Designing a minibinder against a mannose-6-phosphate isomerase domain protein

The surface this binder covers is a largely hydrophobic patch of β-strands, bordered by loops that carry proline, tyrosine and lysine. It belongs to a mannose-6-phosphate isomerase type II C-terminal domain-containing protein from Candidatus Curtissbacteria.

Target sequence: MSGFDTTPFTPLEVRKPWGKEIHLTPQGLPYMFKILYIDASKRISLQYHDQKKESWLLKSGRAKLIWQKEKGGKLVETVLEEGKVYTCEVGQQHRLQGITDCEIWEVSTPEIGTTIRVQDDWERKDETPDQRKLRDQGKLTFDN

Starting binder, 83 residues: SLQSLIEFGKAILDILKDSFEMLKKAPGDVVNDLRAIIGFAQILIQAYKELIKENPDNKELKEQLKKTQEFLKEVEEYLKKVQ

Co-folded model of the target and the binder:
Amino acid sequence: MSGFDTTPFTPLEVRKPWGKEIHLTPQGLPYMFKILYIDASKRISLQYHDQKKESWLLKSGRAKLIWQKEKGGKLVETVLEEGKVYTCEVGQQHRLQGITDCEIWEVSTPEIGTTIRVQDDWERKDETPDQRKLRDQGKLTFDN
Amino acid sequence: SLQSLIEFGKAILDILKDSFEMLKKAPGDVVNDLRAIIGFAQILIQAYKELIKENPDNKELKEQLKKTQEFLKEVEEYLKKVQ
């Protein structure tokens, strides 16, 4: 390491069919911060991650979380409460859904591994390796 | 609200601890990643100190400050070992 990196990071907006994500940290750090904006009545795919753990806090609006209560168990719905954090473990199926337009703060372990979609309102395919490389480089502004 | 900030701070620390454990198992040079974790822990510590100034009776803030400082020390000691 010959010097400090003083280059500022410009937050990356990634548009989604359900709203958008603002990535507050660049790829390559040992953590990731995002702000999720979910439009009223829209929902993220029902999904799980094979290597990523995530935590969410409802900042504004109303939202619900559909997720497994037990390993391998059935899905339950939880209406998010302001001031509470909800943590999704590696392998746990989950889906955030806006009741109203909402803002959710997300912190996670590194953006690595694969997102597996179980159900998707848009019938999107799983992320390809090429799409993952572009996202890791900050060059992919749309999720498939 | 203050409770929202406390809960999110807990989530940050939990994530940093998990990331640290992943780095301890990672192949290759982890020095820059460890420094990034240290930097974020320091930010969290300063945020807790500021919140304590405005909320001096809040035990949970003091507890989280202590926990975050202990984590920072652990990561710093590990960085010395691998650098």
């Amino acid at each position: 390491m010959s010097g400090f990196d003083t280059t500022p990071f410009t937050p990356l907006e990634v548009r989604k069919p359900w709203g958008k994500e603002i990535h507050l940290t660049p790829q390559g750090l040992p953590y990731m911060f995002k702000i999720l904006y979910i439009d009223a009545s829209k929902r993220i795919s029902l999904q799980y991650h094979d290597q990523k753990k995530e935590s969410w806090l409802l900042k504004s609006g109303r939202a619900k979380l559909i997720w497994q209560k037990e390993k391998g168990g059935k899905l339950v719905e939880t209406v998010l409460e302001e001031g509470k954090v909800y943590t999704c473990e590696v392998g746990q199926q989950h889906r955030l859904q806006g009741i109203t337009d909402c803002e959710i703060w997300e912190v996670s372990t590194p953006e690595i591994g694969t997102t597996i979609r179980v159900q998707d309102d848009w019938e999107r395919k799983d992320e390809t390796p090429d799409q993952r490389k572009l996202r890791d480089q900050g060059k992919l502004t749309f999720d498939n | 609200s203050l409770q929202s900030l406390i809960e999110f701070g807990k989530a940050i620390l939990d994530i940093l601890k998990d990331s640290f454990e992943m780095l301890k198992k990672a192949p290759g040079d982890v020095v820059n990643d460890l420094r990034a974790i240290i930097g974020f822990a320091q930010i969290l510590i300063q945020a807790y100190k500021e919140l304590i100034k405005e909320n001096p009776d809040n035990k949970e803030l003091k507890e989280q400050l202590k926990k975050t400082q202990e984590f920072l020390k652990e990561v710093e000691e590990y960085l010395k070992k691998v650098q």

All structures and binding outcomes here are computed predictions, and none comes from an experiment.

At the start, binder helix 1 lays F8, A11, I12 and I15 across the strands, while its D14 and D18 form salt bridges with target K53. Helix 2 covers the target loop at P30 and Y31. Each step edits the best design so far, called the reference, and is compared with it.

1. What happens with D33->Y and I37->F in helix 2? Prediction: The variant is predicted to bind far worse. In the reference, both binder residues rest on target P30; with the edits, the binder has no reliable placement. Two aromatic rings may be too bulky beside this loop, though their effects cannot be separated.

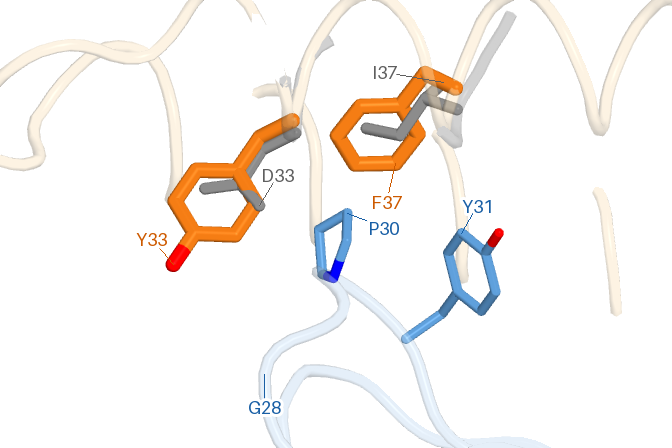
D33->Y and I37->F, with old side chains in gray, new ones in orange, and target G28, P30 and Y31 in blue. Dashes in these pictures mark polar contacts in a single prediction; only those that persist from model to model count as bonds in the text.

2. How does F40->Y in helix 2 fare? Prediction: Predicted binding is much weaker. Binder F40 lies against target Y31, and the tyrosine variant cannot be positioned with confidence. The only addition is a hydroxyl, which suggests that this spot lacks either the room or a hydrogen-bond partner for it.

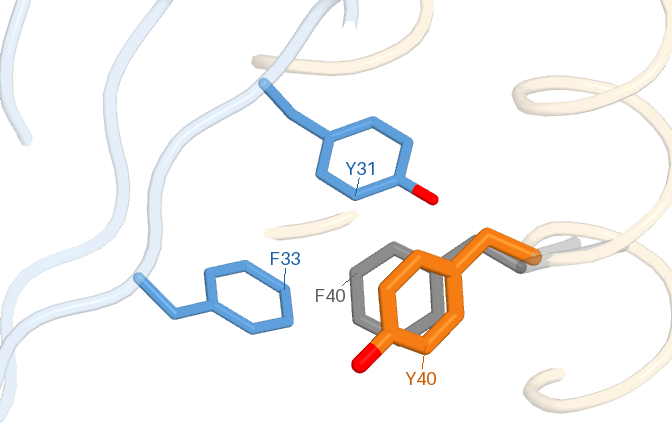
F40->Y beside target Y31 and F33.

3. What do I12->V and D14->S do in helix 1? Prediction: This pair is predicted to bind far worse. Binder I12 touches target F33 and V107, and binder D14 pairs with target K53. The variant has no dependable bound structure. Valine probably fills the hydrophobic patch less well, and serine cannot form a salt bridge, so either edit could be responsible.

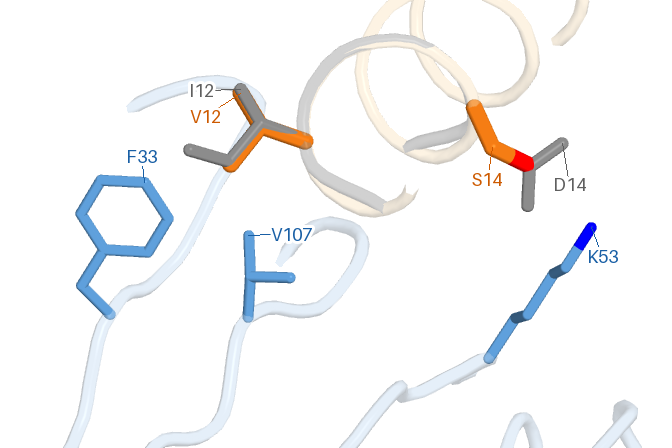
I12->V and D14->S with target F33, K53 and V107.

4. What follows from F8->N with D14->E? Prediction: Much weaker predicted binding follows. The ring of binder F8 sits among target F33, L57, W105 and V107, and the variant's placement is uncertain. A small polar amide seems a poor match for that nonpolar surface, although the longer acid at binder position 14 may also contribute.

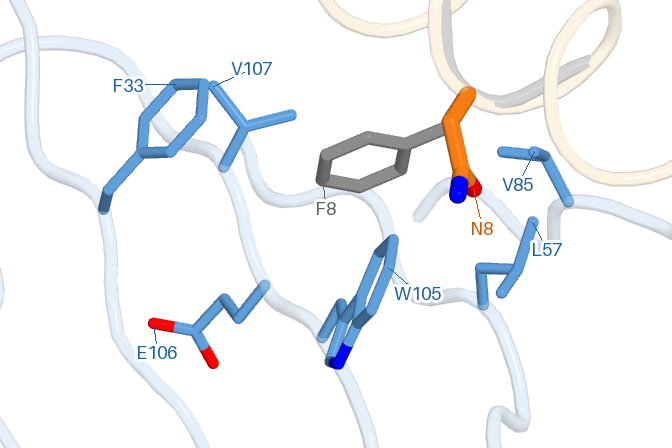
F8->N, with the variant overlaid on the earlier design's pose, near target F33, L57, W105 and V107.

5. How does the binder respond to F8->I and L16->M? Prediction: It is predicted to bind worse. The edits replace the ring lying on the strands and the leucine touching target Y31, and the new contacts cannot be assigned reliably. Both replacements are hydrophobic, so shape probably matters as well at one or both positions.

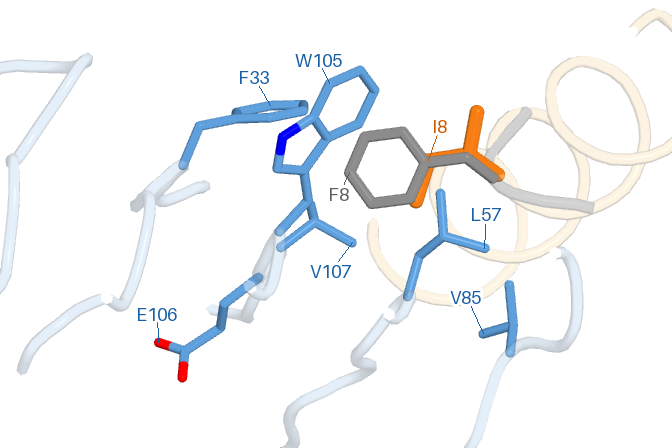
F8->I among target F33, L57, V85, W105 and V107.

6. What is the effect of S4->N, near the start of helix 1? Prediction: Predicted binding is about the same. Binder S4 only grazes target L57, E82 and G83, whereas asparagine rests on L57 and hydrogen-bonds to the backbone of G83. Such a bond at the rim may simply replace one with water. The starting design remains the reference.

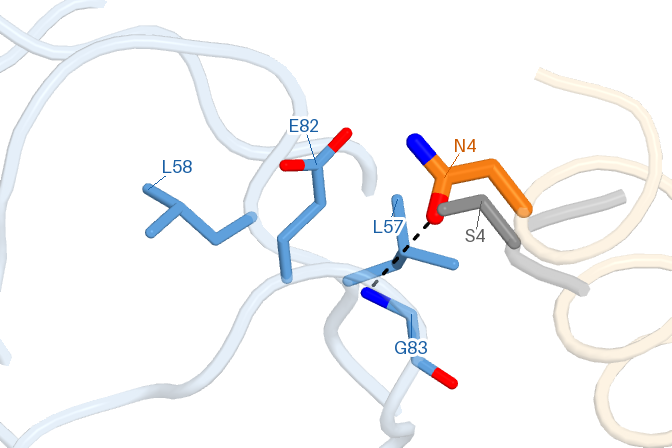
S4->N near target L57, E82 and G83.

7. What comes of D33->N and A41->L in helix 2? Prediction: The design is predicted to bind better, and both edits enter the reference. Binder residue 33 touches target P30 before and after, and residue 41 has no lasting target contact in either form, so contacts do not explain the gain. Removing a charge beside the proline could help, as could firmer packing within the binder.

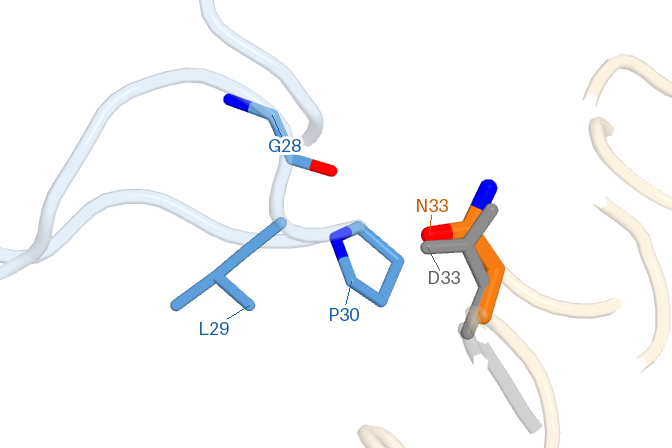
D33->N beside target G28, L29 and P30.

8. How does I37->W fare on this reference? Prediction: Predicted binding is far weaker. Binder I37 sits against target P30, and with tryptophan no convincing complex emerges. The large indole plausibly holds helix 2 away from the loop. That reading also fits step 1, which includes phenylalanine at this position.

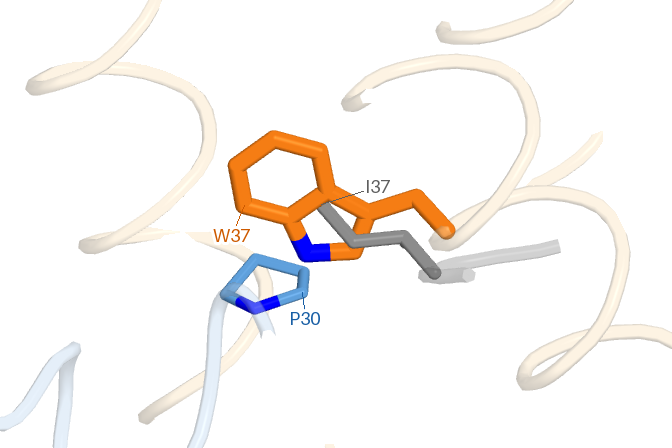
I37->W next to target P30.

9. What does M22->R do, late in helix 1? Prediction: Predicted binding is stronger, and R22 is carried forward. Binder M22 lies on target T109 and P110. Arginine keeps the T109 contact and adds hydrogen bonds to target T109 and the backbone of Q51. Binder D18 also gains contact with T109 and no longer sits close to the like charge of target E89. A long hydrogen-bond donor appears to suit this polar edge.

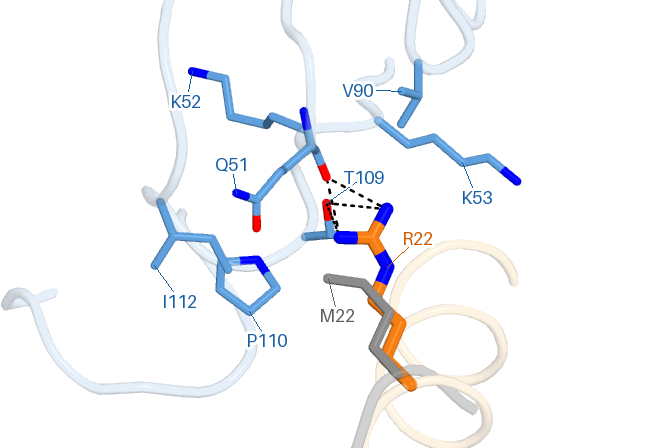
M22->R with target Q51, K53, T109 and P110.

10. What happens when D14->E accompanies N33->V? Prediction: The variant is predicted to bind much worse. Binder D14 forms a salt bridge with target K53, but E14 makes no consistent target contact despite its identical charge. Binder V33 touches target P30, as N33 does. The lost bridge is the visible suspect, although β-branched valine may also sit poorly in the helix.

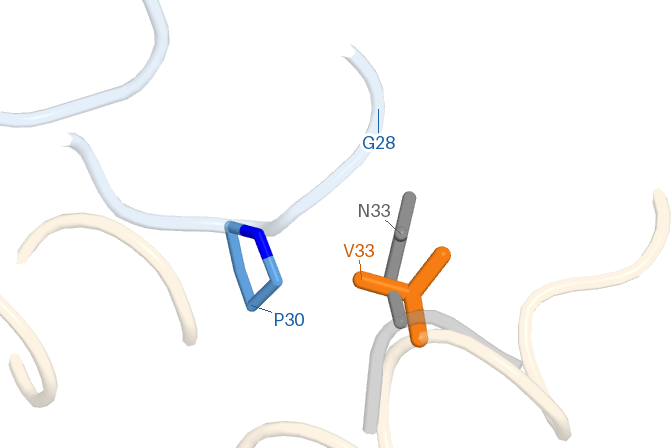
N33->V beside target G28 and P30.

11. How do E7->P and D18->T in helix 1 fare? Prediction: Together they give weaker predicted binding. Binder residue 7 shifts its contact from target G83 to L57. Binder T18 still touches target T109 but has no salt bridge to K53, and binder A11 loses target V85. The missing charge pair, a helix distorted by proline, or both could account for the decline.

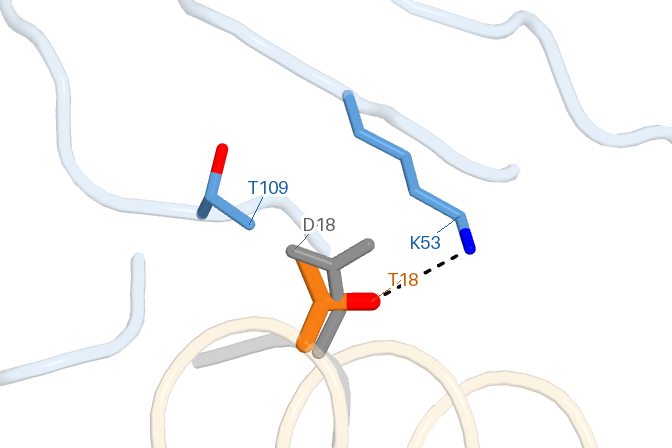
D18->T with target K53 and T109.

12. What results from R22->V with F40->N? Prediction: This design is predicted to bind far worse, and its position on the target is unresolved. Valine cannot make arginine's hydrogen bonds to target Q51 and T109, while asparagine replaces the ring against target Y31 with a short polar group. Either loss could matter.

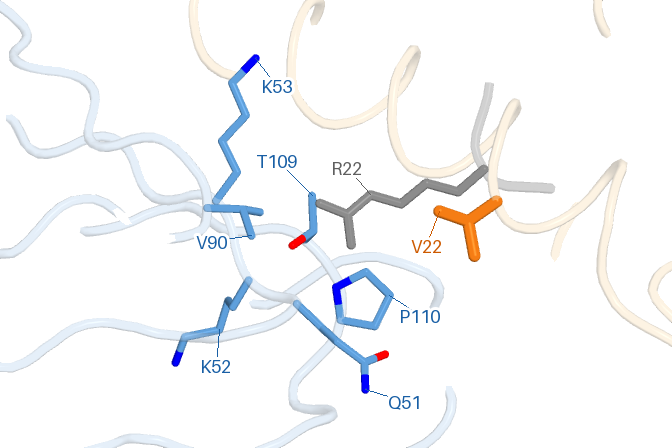
R22->V near target Q51, K53, T109 and P110.

13. What does I37->W do now that the reference carries R22? Prediction: Predicted binding is again far weaker. The isoleucine's contact with target P30 gives way to a complex too uncertain to interpret. As in step 8, crowding is a likely cause, and the arginine in helix 1 does not appear to offset it.

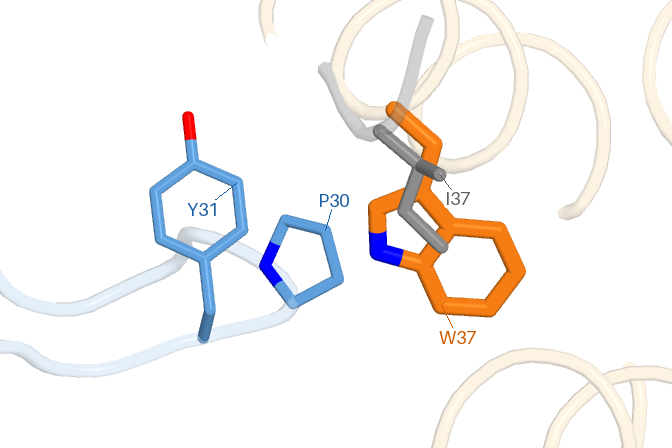
I37->W beside target P30 and Y31.

14. How does I15->L, in the middle of helix 1, turn out? Prediction: The binder is predicted to bind much worse. Binder I15 touches target K53, V107, S108 and T109, and leucine keeps all but T109. Target V85 also exchanges binder A11 for E7 as a partner. Since the two side chains are the same size, the branch position probably affects how the helix seats.

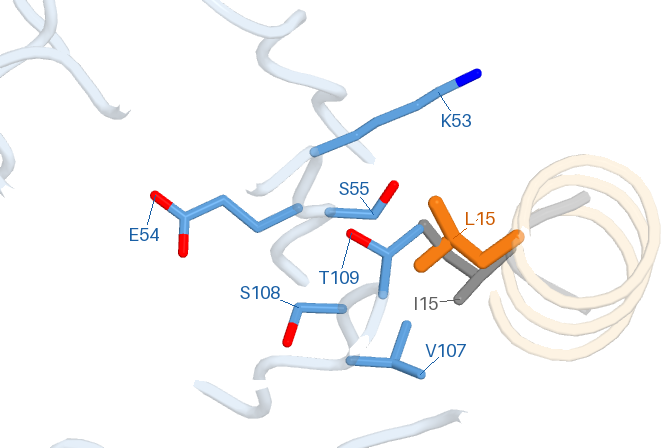
I15->L among target K53, V107, S108 and T109.

15. What is the effect of A11->M with F40->L? Prediction: Predicted binding is essentially unchanged, and neither edit is kept. Binder A11 touches target V85, while methionine also reaches S55, W56, L57, E106 and V107. Binder L40 keeps target Y31 and adds F33. Elsewhere, binder I15 gains target E54, but binder I12 loses target V107 and binder D18 nears the like charge of target E89. The gains and costs may cancel.

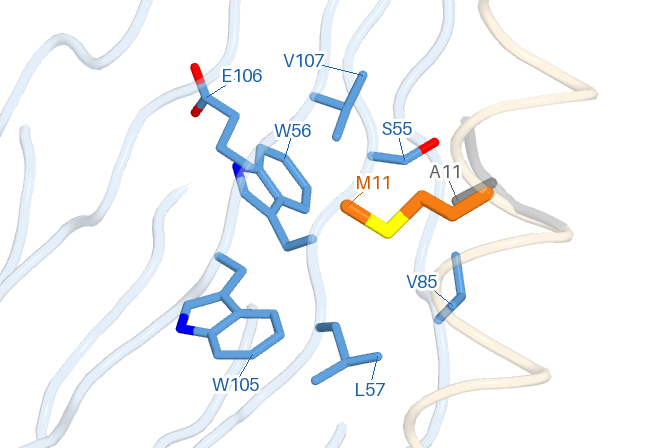
A11->M with target S55, W56, L57, V85, E106 and V107.

16. What comes of I15->V and R35->P? Prediction: The pair is predicted to bind far worse. Binder V15 retains target V107, S108 and T109 but no longer reaches K53. Binder R35 only brushes target M1 and S2, and proline makes no stable contact. The shorter side chain may leave a gap, and proline may disrupt helix 2; this step cannot tell the two apart.

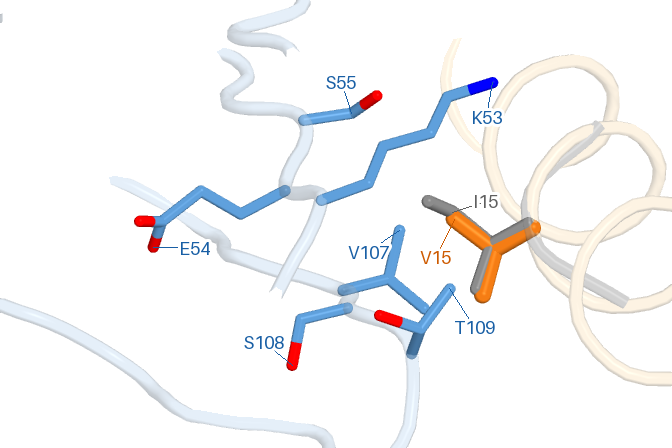
I15->V among target K53, V107, S108 and T109.

17. How does the binder fare with L5->P and L16->Y? Prediction: Its predicted binding is weaker. Proline gives up the contact of binder L5 with target W105. Binder Y16 keeps target Y31 and adds F33, but binder F40 loses Y31. New contacts from binder Q3 to target G83 and binder I15 to target E54 do not compensate. Tyrosine may compete with F40 for space, and proline may disturb helix 1.

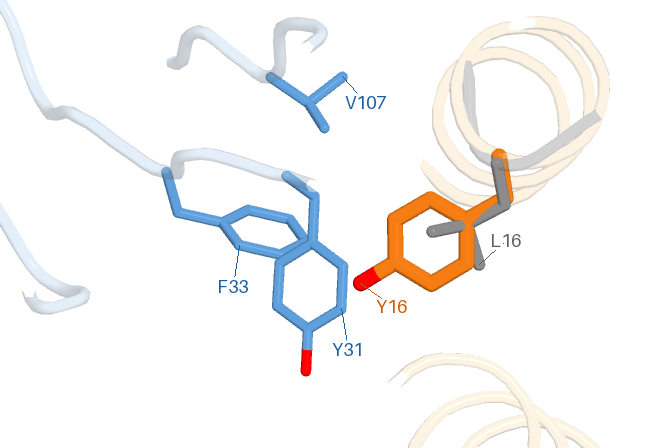
L16->Y near target Y31, F33 and V107.

18. What do V30->I and F40->M do in helix 2? Prediction: The variant is predicted to bind better and becomes the reference. Binder residue 30 has no persistent target contact before or after. Binder M40 keeps the contact with target Y31 and also reaches F33. Flexible methionine may fit these rings well, but L40 reaches both in step 15 without a net gain, and I30 could contribute from within the binder.

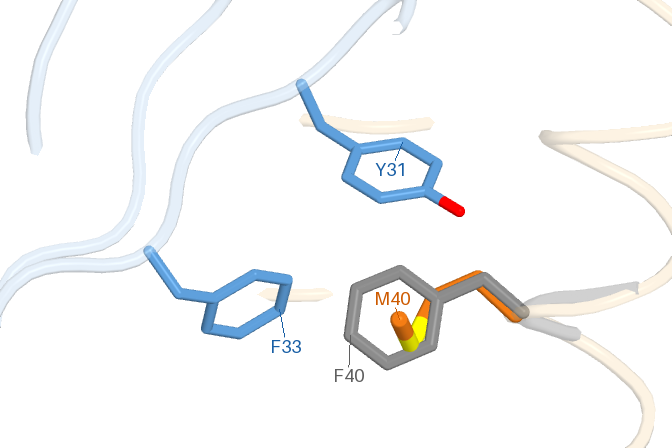
F40->M beside target Y31 and F33.

The best design overall comes from step 18. It carries M22->R, V30->I, D33->N, F40->M and A41->L, and is predicted to bind far better than the start.

Final sequence: SLQSLIEFGKAILDILKDSFERLKKAPGDIVNNLRAIIGMLQILIQAYKELIKENPDNKELKEQLKKTQEFLKEVEEYLKKVQ

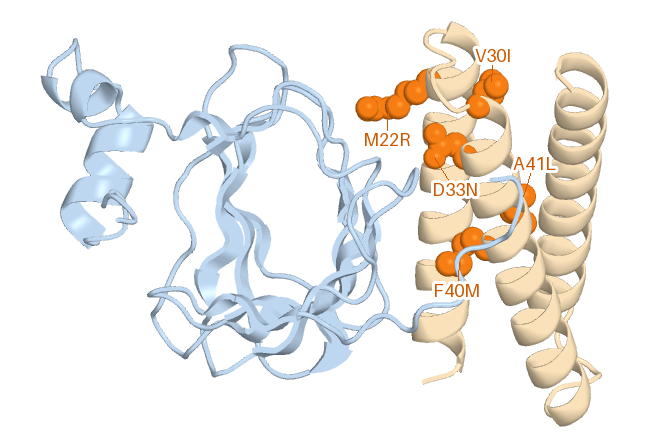
The whole final complex, with the target in pale blue, the binder in pale orange, and side chains that differ from the start as orange spheres.

What does this target want from a binder? On the strands, the predictions favor hydrophobic side chains of particular shapes: binder F8 on target F33, L57, W105 and V107, binder I12 on target F33 and V107, and binder I15 spanning target K53 to T109. The evidence is clearest for I15, where even leucine alone is costly. At the polar edge, they favor binder D14 and D18 paired with target K53, and binder R22 donating a hydrogen bond to the backbone of target Q51.

Around target P30 and Y31, the favored binder residues are L16, S19, N33, A36, I37 and a nonpolar side chain at 40, methionine in the best design. S19 and A36 are never varied, and N33 and M40 each arrive with a partner edit away from the interface, so their individual worth is uncertain.

The predictions argue against tryptophan at binder position 37 and tyrosine at 40. Less directly, through paired edits, they disfavor replacing F8, giving up either salt bridge, and putting proline in the helices. Extra contacts alone, as at binder positions 4 and 11, do not ensure stronger predicted binding.